Fitting a helical minibinder to a LuxR-type domain

The site on this HTH luxR-type domain-containing protein, from an unclassified Sphingobacterium, posed a problem of covering oily surface. Leucine, valine and aromatic side chains from its helices and loops formed a patch with glutamates along one edge. A binder had to shield that patch from water while accommodating the charges beside it.

Target sequence: MENSALFIPLFKEVFPEVYSKLFEINPEMTSEEFKLCALLKLGFTTKDIATYTHLAVRSVQTKKNRLRKSFHLSSHEDLYLWIESIS

Starting binder, 72 residues: MIVEKLRKVIRKAPAARRRLRRRRRRRRDYYELNLALRMLFVAILFADDISDEELEKVIDEAEEVLEKIAEQ

Co-folded model of the target and the binder:
């Protein structure tokens, strides 16, 4: 609770433009999905994210693919680069 | 206490980001800001898993970077 309670509100304060754009495109985005996007915006690799979230690398990749679809990106579009382009 | 210090330091980041956007940024300053932000958000994720002493070191190092950038 504490980590999620701090992470998202503080990320929103630092990167309000990212928050606004992501929720504009996907208003139904969960906190878990937003946290993954935030980690990507901060420049963490899939391996880093897996370590920090206590997930297998494959699980993080599956979550990234799901996000790509929810943002209507094609399979050849890089989710990380797309998020980086915001702002 | 340590969590409140973390929150206070992260809230300096918007000013540092605005400073870099308004000035013609140096590559080094941009990399330093990004590193400081990553350190702080990792600290949030692991706040319950690392000692208060280690957490405070991370926070102090990041604060120094953020203040340097914001004061340029």
């Amino acid at each position: 609770m504490e980590n999620s309670a701090l992470f998202i509100p503080l990320f929103k304060e630092v990167f309000p433009e990212v928050y606004s754009k992501l929720f504009e495109i996907n208003p139904e985005m969960t906190s878990e999905e937003f946290k993954l996007c935030a980690l990507l915006k901060l420049g963490f690799t899939t391996k880093d994210i897996a370590t920090y979230t206590h997930l297998a690398v494959r699980s993080v990749q599956t979550k990234k693919n799901r996000l790509r679809k929810s943002f209507h990106l094609s399979s050849h579009e890089d989710l990380y680069l797309w998020i980086e382009s915001i702002s | 206490m340590i969590v409140e210090k973390l929150r206070k330091v992260i809230r300096k980041a918007p000013a540092a980001r605005r400073r870099l956007r308004r000035r013609r940024r140096r590559r080094r300053d941009y990399y330093e800001l990004n590193l400081a932000l990553r350190m702080l958000f990792v600290a949030i994720l692991f706040a319950d898993d690392i000692s208060d002493e280690e957490l405070e070191k991370v926070i102090d190092e990041a604060e120094e970077v953020l203040e340097k950038i914001a004061e340029q």

The binder's first helix ran along target Leu6, Leu10 and Val14, with arginines facing Glu13 and Glu17. Its second helix covered target Phe7, Phe11, Phe15, Leu42, Phe44 and Tyr52. All structures, and the effect of every sequence change, were inferred by computation rather than measured. Each mutant was made from the running best and compared with it; replacements always refer to the binder.

The first mutant was R38Q+F41H, both in the second helix. Binder Arg38 had rested on target Leu42 and Phe44, and binder Phe41 on target Phe7, Leu10, Phe11 and Leu42. Predicted affinity was far lower than for the starting design, which was kept. No reliable bound arrangement emerged, so new contacts could not be read. Putting a polar imidazole among hydrophobic residues was a plausible cause, but the two replacements were not separated.

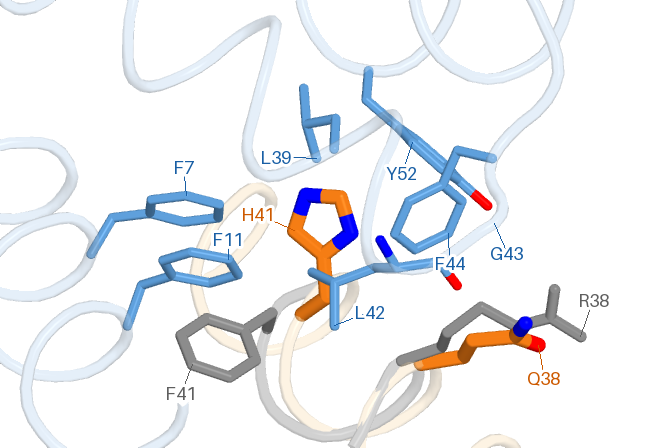
R38Q+F41H laid onto the earlier design's pose near target Phe7, Phe11, Leu42 and Phe44, with old side chains gray, new ones orange and target residues blue. Only one of the repeated predictions is pictured each time, with dashes for its possible hydrogen bonds; the text goes by what most predictions agree on, which may be fewer bonds.

I10F changed a first-helix isoleucine that lay against target Leu10. It seemed to hurt predicted binding and was dropped. The ring reached target Val14 as well as Leu10, but binder Arg11, Pro14 and Ile44 lost packing against target Glu13, Val14 and Leu6, respectively. The extra bulk may have pushed its neighbours away from the surface.

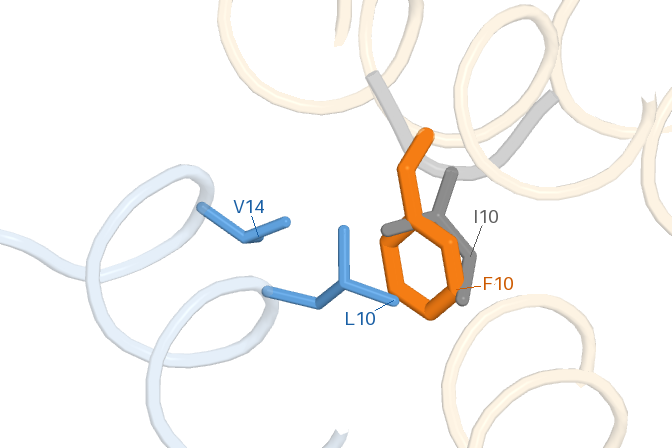
I10F beside target Leu10 and Val14.

F46Y added a hydroxyl to the second-helix ring that touched target Tyr52. With this replacement, affinity was expected to stay put, and the running best was unchanged. Tyrosine kept the same partner, while binder Ile44 lost touch with target Leu6. The hydroxyl found no hydrogen bond to the target and apparently offered little.

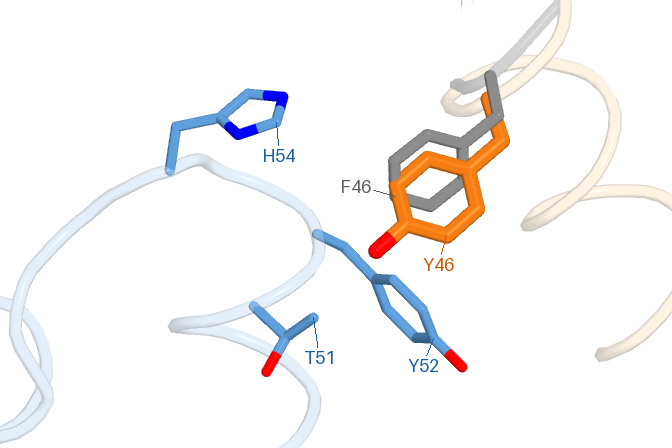
F46Y with target Thr51, Tyr52 and His54.

L45M altered the preceding residue, a leucine that packed against target Phe7 and Tyr52 and hydrogen-bonded through its backbone to target Asn3. Predicted affinity was similar, so leucine stayed. Methionine preserved those interactions and extended to target Leu39. Elsewhere, binder Ile44 gained target Leu10 and binder Pro14 lost target Val14. One flexible hydrophobic chain seemed able to stand in for another.

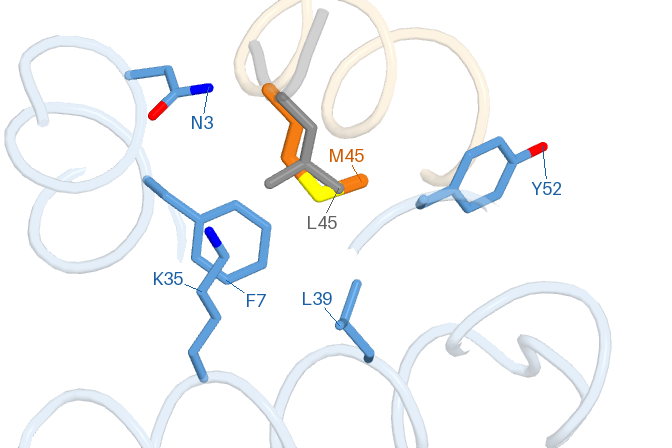
L45M among target Asn3, Phe7, Leu39 and Tyr52.

F46M+D49G paired the ring on target Tyr52 with a second-helix aspartate that had no lasting target contact. The pair seemed not to matter for modelled binding and was not retained. Binder Met46 still met Tyr52, Gly49 made no steady contact, and binder Asp48 gained a hydrogen bond to target Asn3. This suggested that position 46 did not require an aromatic ring.

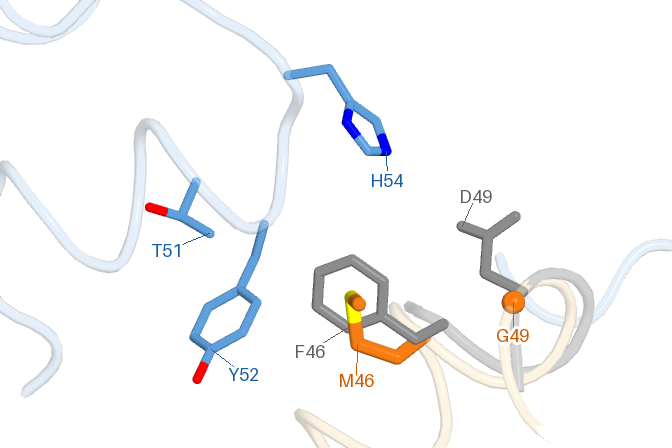
F46M+D49G in the region of target Thr51, Tyr52 and His54.

I44V shortened a second-helix side chain that sat on target Leu6 and Phe7. Affinity was predicted to increase, and this mutant became the running best. Valine held both partners. Binder Phe41 now also reached target Val14, although binder Arg38 lost its packing on target Leu42. Removing one carbon may have let the helix settle more comfortably while keeping a branched hydrophobic group in place.

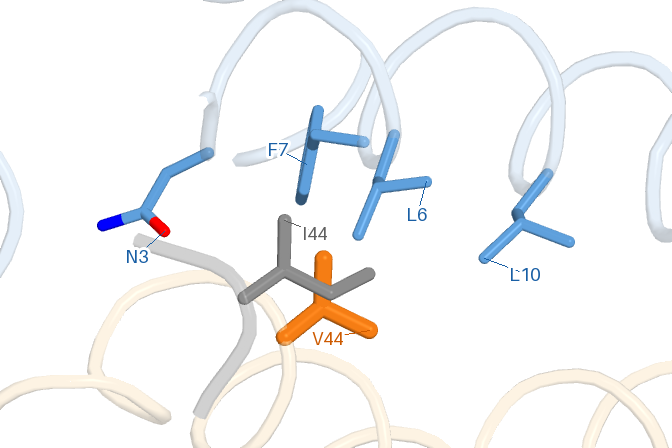
I44V next to target Asn3, Leu6, Phe7 and Leu10.

L45Y replaced the leucine that, in this new background, touched target Phe7 and made the backbone hydrogen bond to target Asn3. The mutant had lower predicted affinity and was set aside. Tyrosine packed on target Met1 and Phe7, the backbone bond to Asn3 passed to binder Val44, and binder Arg38 regained target Leu42. These contacts did not explain the loss, though a hydroxyl may have been poorly suited to the surroundings.

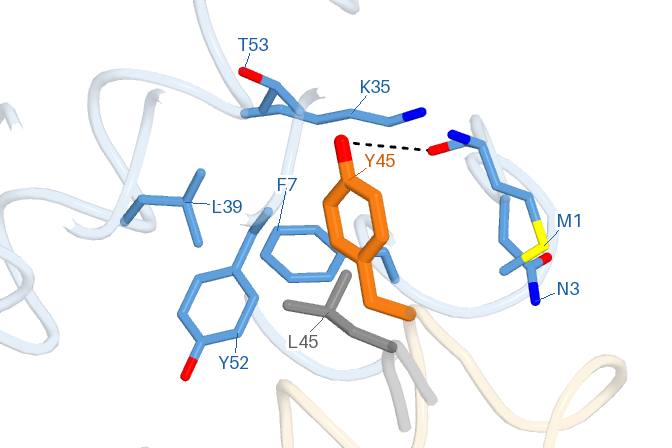
L45Y with target Met1, Asn3, Phe7 and Tyr52.

R17F exchanged a first-helix arginine that did three jobs on the target: a hydrogen bond to the Val14 backbone, packing on Phe15 and a salt bridge with Glu17. The replacement appeared to harm predicted binding, and arginine was kept. Phenylalanine lay against Val14 and Phe15 but could make neither polar interaction. At the acidic edge of the patch, added hydrophobic contact probably could not repay that loss.

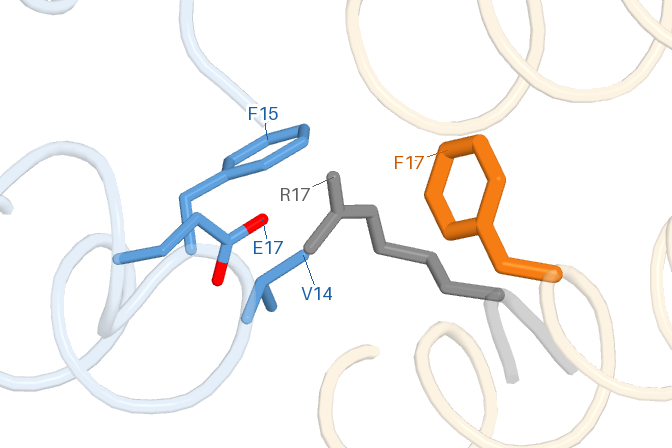
R17F facing target Val14, Phe15 and Glu17.

V42L lengthened a second-helix valine whose only partner at this stage was target Phe44. The expectation from the calculation was a rise in affinity, and the mutant took over as the running best, carrying I44V with it. Leucine touched both target Phe44 and Tyr52. Its longer reach probably filled the space by the two rings more completely.

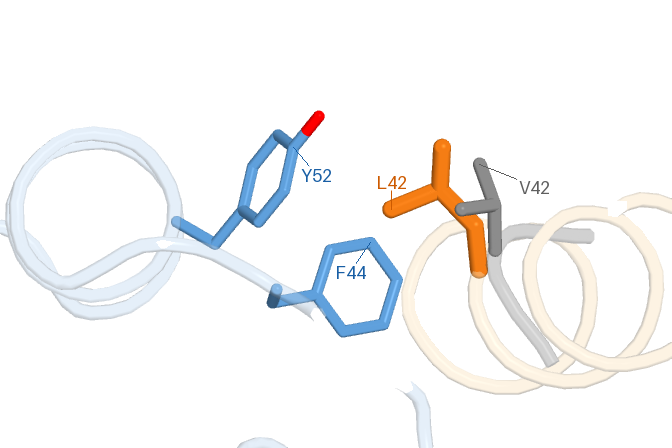
V42L against target Phe44 and Tyr52.

K5R swapped one positive residue for another in the first helix, where the lysine had no steady hold on the target. Computed affinity was similar to that of the running best, which stood. Arginine found no regular partner either, as suited a position away from the interface.

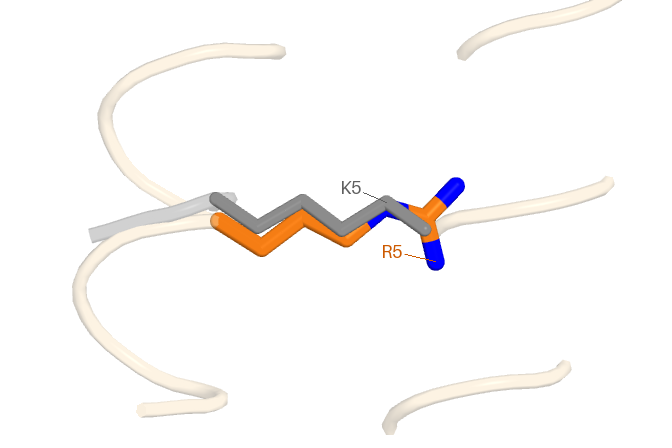
K5R, with no target residue close enough to be drawn.

R38K changed the binder arginine that now packed on target Leu42 and Phe44 and hydrogen-bonded to the backbone of that leucine. It seemed to make no difference to predicted binding and was not adopted. Lysine kept the Phe44 contact and bonded to the backbone of target Gly43 instead. Either residue could apparently lay a long carbon chain along the ring and offer a donor to the loop.

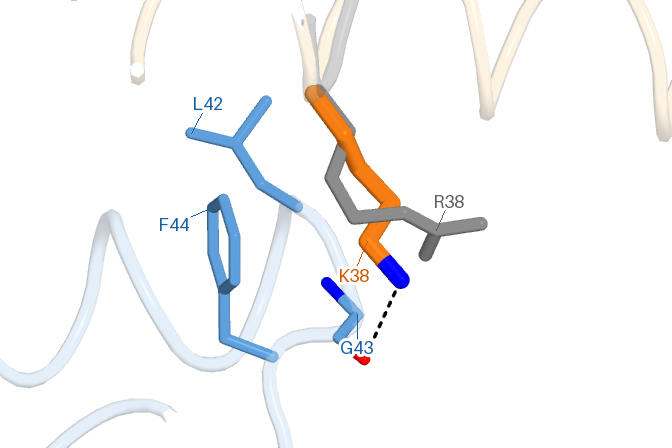
R38K alongside target Leu42, Gly43 and Phe44.

V3L+R21H altered two first-helix residues. Binder Val3 had only grazed target Leu6, while binder Arg21 formed a salt bridge with target Glu17. Affinity was predicted to hold level, leaving the running best in place. Binder Leu3 had no steady contact, and His21 just brushed target Ser87. The lost salt bridge seemed dispensable, perhaps because binder Arg17 was available to the same glutamate, although offsetting effects could not be excluded.

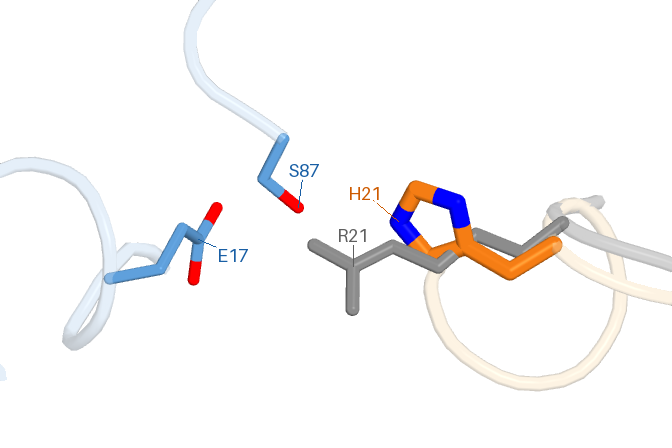
R21H with target Glu17 and Ser87.

L37F enlarged the second-helix leucine resting on target Phe15. Predicted affinity was far lower, and the mutant was discarded. The ring touched target Val14 and Phe15, and the first helix gained contacts with target Leu6, Leu10 and Val14. However, binder Arg11 lost both its packing and its salt bridge with target Glu13, and binder Pro14 left target Val14. The rigid ring probably forced the first helix into a less favorable position.

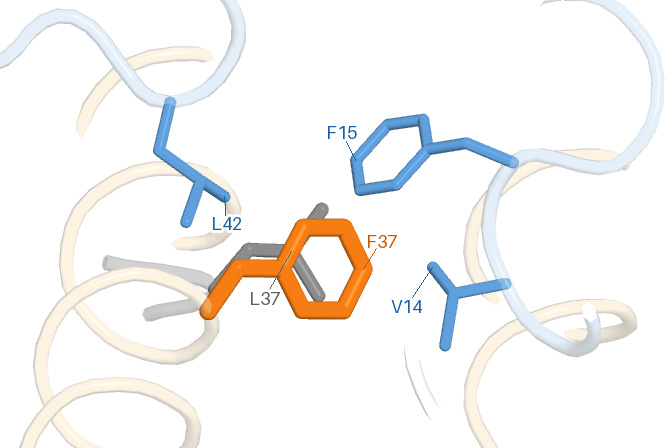
L37F near target Val14, Phe15 and Leu42.

F41W enlarged the binder ring at the centre of the patch, surrounded by target Phe7, Leu10, Phe11, Val14 and Leu42. It seemed to hurt modelled binding severely, so phenylalanine remained. Tryptophan touched the same residues. Binder Arg11 lost packing on target Glu13, binder Val3 gained target Leu6, and binder Arg17 no longer lay close to the like charge of target Lys41. These shifts hardly explained so large a drop; the indole may simply have fitted poorly in a space suited to phenylalanine.

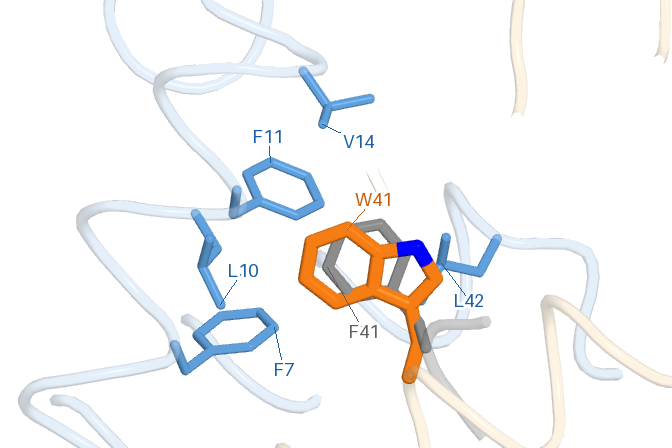
F41W among target Phe7, Leu10, Phe11, Val14 and Leu42.

L42M replaced the binder leucine spanning target Phe44 and Tyr52. Affinity was expected to remain about the same, and leucine was retained. Methionine touched both rings only lightly. The thinner contact carried no evident cost, suggesting some freedom in the shape of a longer hydrophobic chain here.

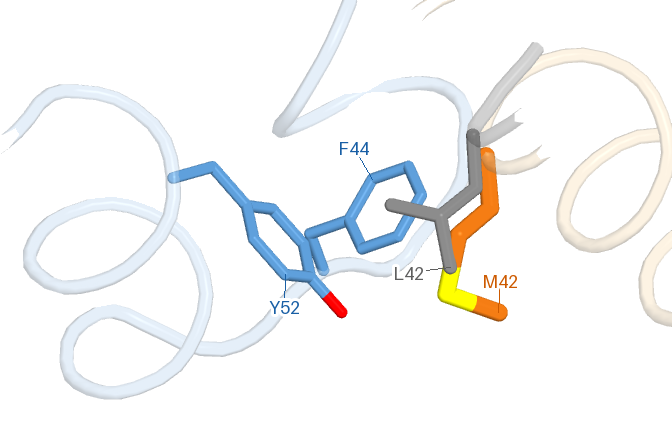
L42M beside target Phe44 and Tyr52.

L45W put tryptophan in place of the leucine that by now packed on target Asn3 and Phe7. Predicted affinity was similar, and the running best did not change. The indole kept Phe7 and spread to target Lys35, Leu39 and Thr53. The position evidently had room, so size alone was unlikely to explain the earlier tyrosine result. A wider footprint nevertheless brought no advantage.

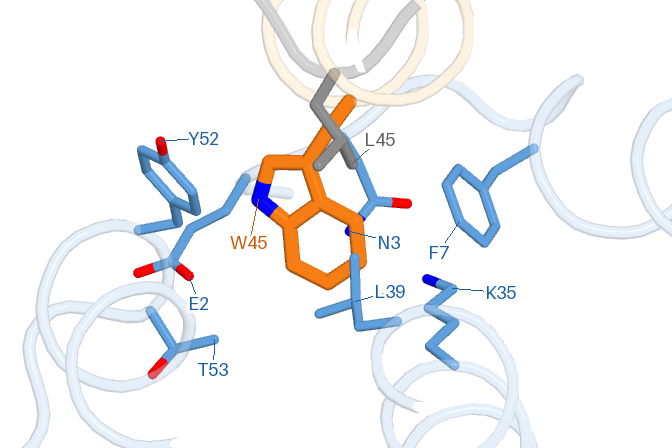
L45W with target Phe7, Lys35, Leu39 and Thr53.

R7M+F46L changed one residue in each helix. Binder Arg7 had lain across target Leu6 and Leu10, and binder Phe46 against target Tyr52. The pair seemed to help predicted binding and was carried forward as the running best. Both new side chains kept the old partners, and binder Arg17 was no longer close to positive target Lys41. Methionine plausibly covered the leucines without bringing a charge along, and leucine may have fitted Tyr52 well, but neither replacement was tested alone.

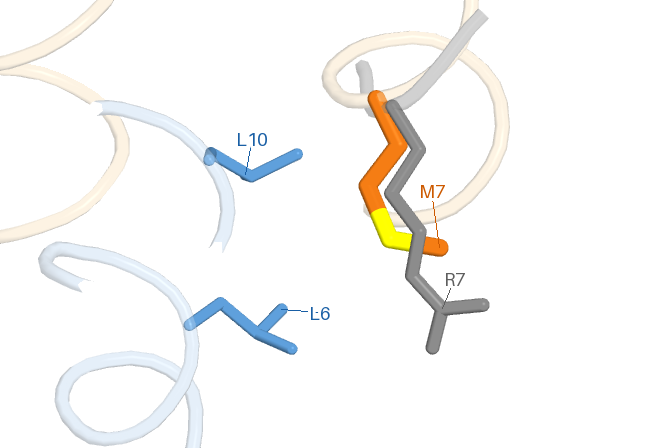
R7M over target Leu6 and Leu10.

L42V returned valine to the position where binder leucine touched target Phe44 and Tyr52. Affinity was predicted to decrease, so leucine stayed. Valine still reached both rings, and the list of partners therefore did not explain the difference. Together with the earlier leucine and methionine results, it suggested that valine was too short to fill this space well.

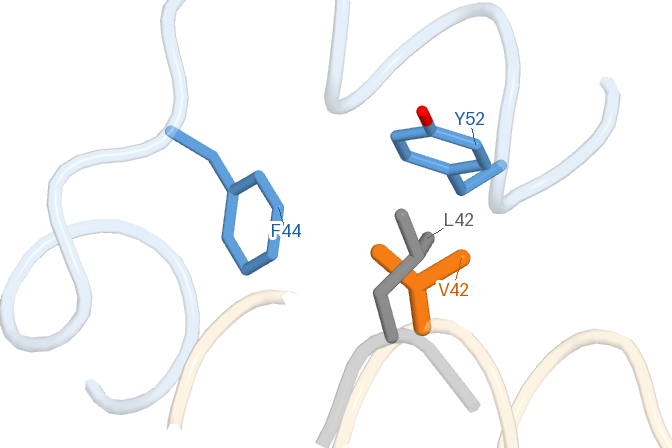
L42V facing target Phe44 and Tyr52.

I10T+R21K altered the first-helix isoleucine on target Leu10 and an arginine that no longer had a steady target contact. Computed affinity was lower than for the running best, and the pair was dropped. Binder Thr10 still touched Leu10, while Lys21 had no regular partner. A smaller, polar side chain against a leucine was the likelier cause, though the pairing left that unproven.

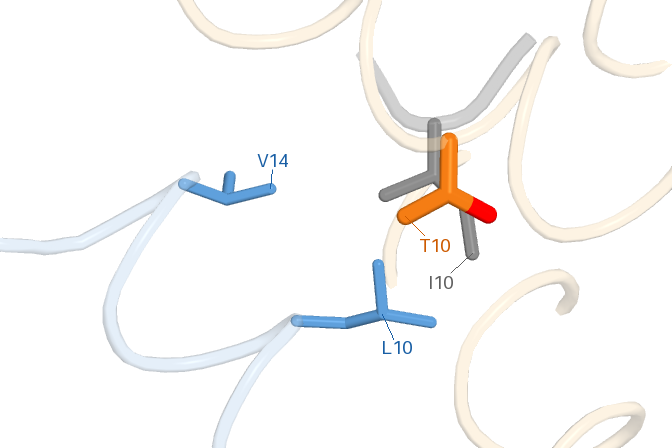
I10T beside target Leu10 and Val14.

The best design overall combined R7M+V42L+I44V+F46L. Its interface was modelled with confidence, and its predicted binding was far better than that of the start.

Final binder: MIVEKLMKVIRKAPAARRRLRRRRRRRRDYYELNLALRMLFLAVLLADDISDEELEKVIDEAEEVLEKIAEQ

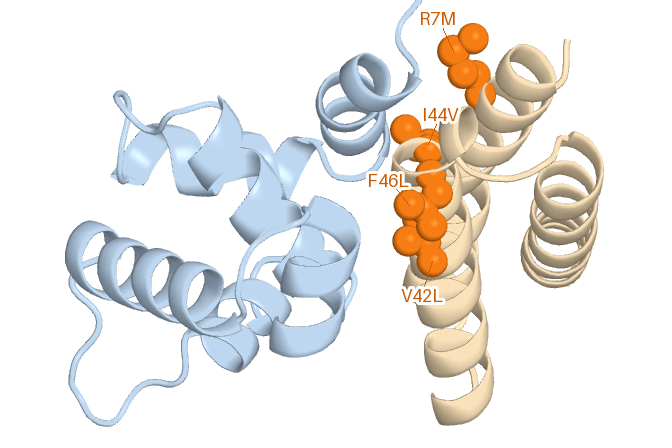
The final complex, with the target pale blue, the binder pale orange and side chains that differ from the start as orange spheres.

The predictions favored a hydrophobic centre with closely matched side chains. On the binder, that meant phenylalanine at 41 in the cluster around target Phe7 and Phe11, leucine at 37 on target Phe15, and isoleucine at 10 on target Leu10. Larger aromatics were disfavored at all three, as were the paired changes that made 10 or 41 polar. Binder position 44 preferred valine to isoleucine over target Leu6 and Phe7, whereas 42 preferred leucine to valine against target Phe44 and Tyr52, and also accepted methionine. Methionine at 7 and leucine at 46 were favored as a pair. Position 45 tolerated leucine, methionine or tryptophan, but tyrosine fared worse.

Around that centre, the predictions favored keeping binder Arg17 for target Glu17 and the Val14 backbone, and arginine or lysine at 38 beside the target's Gly43 and Phe44 loop. Binder Arg11 paired with target Glu13 in the final model, although it was never replaced. Above all, they argued against adding bulk merely to touch more of the target, or giving up polar interactions at binder position 17 for more hydrophobic contact.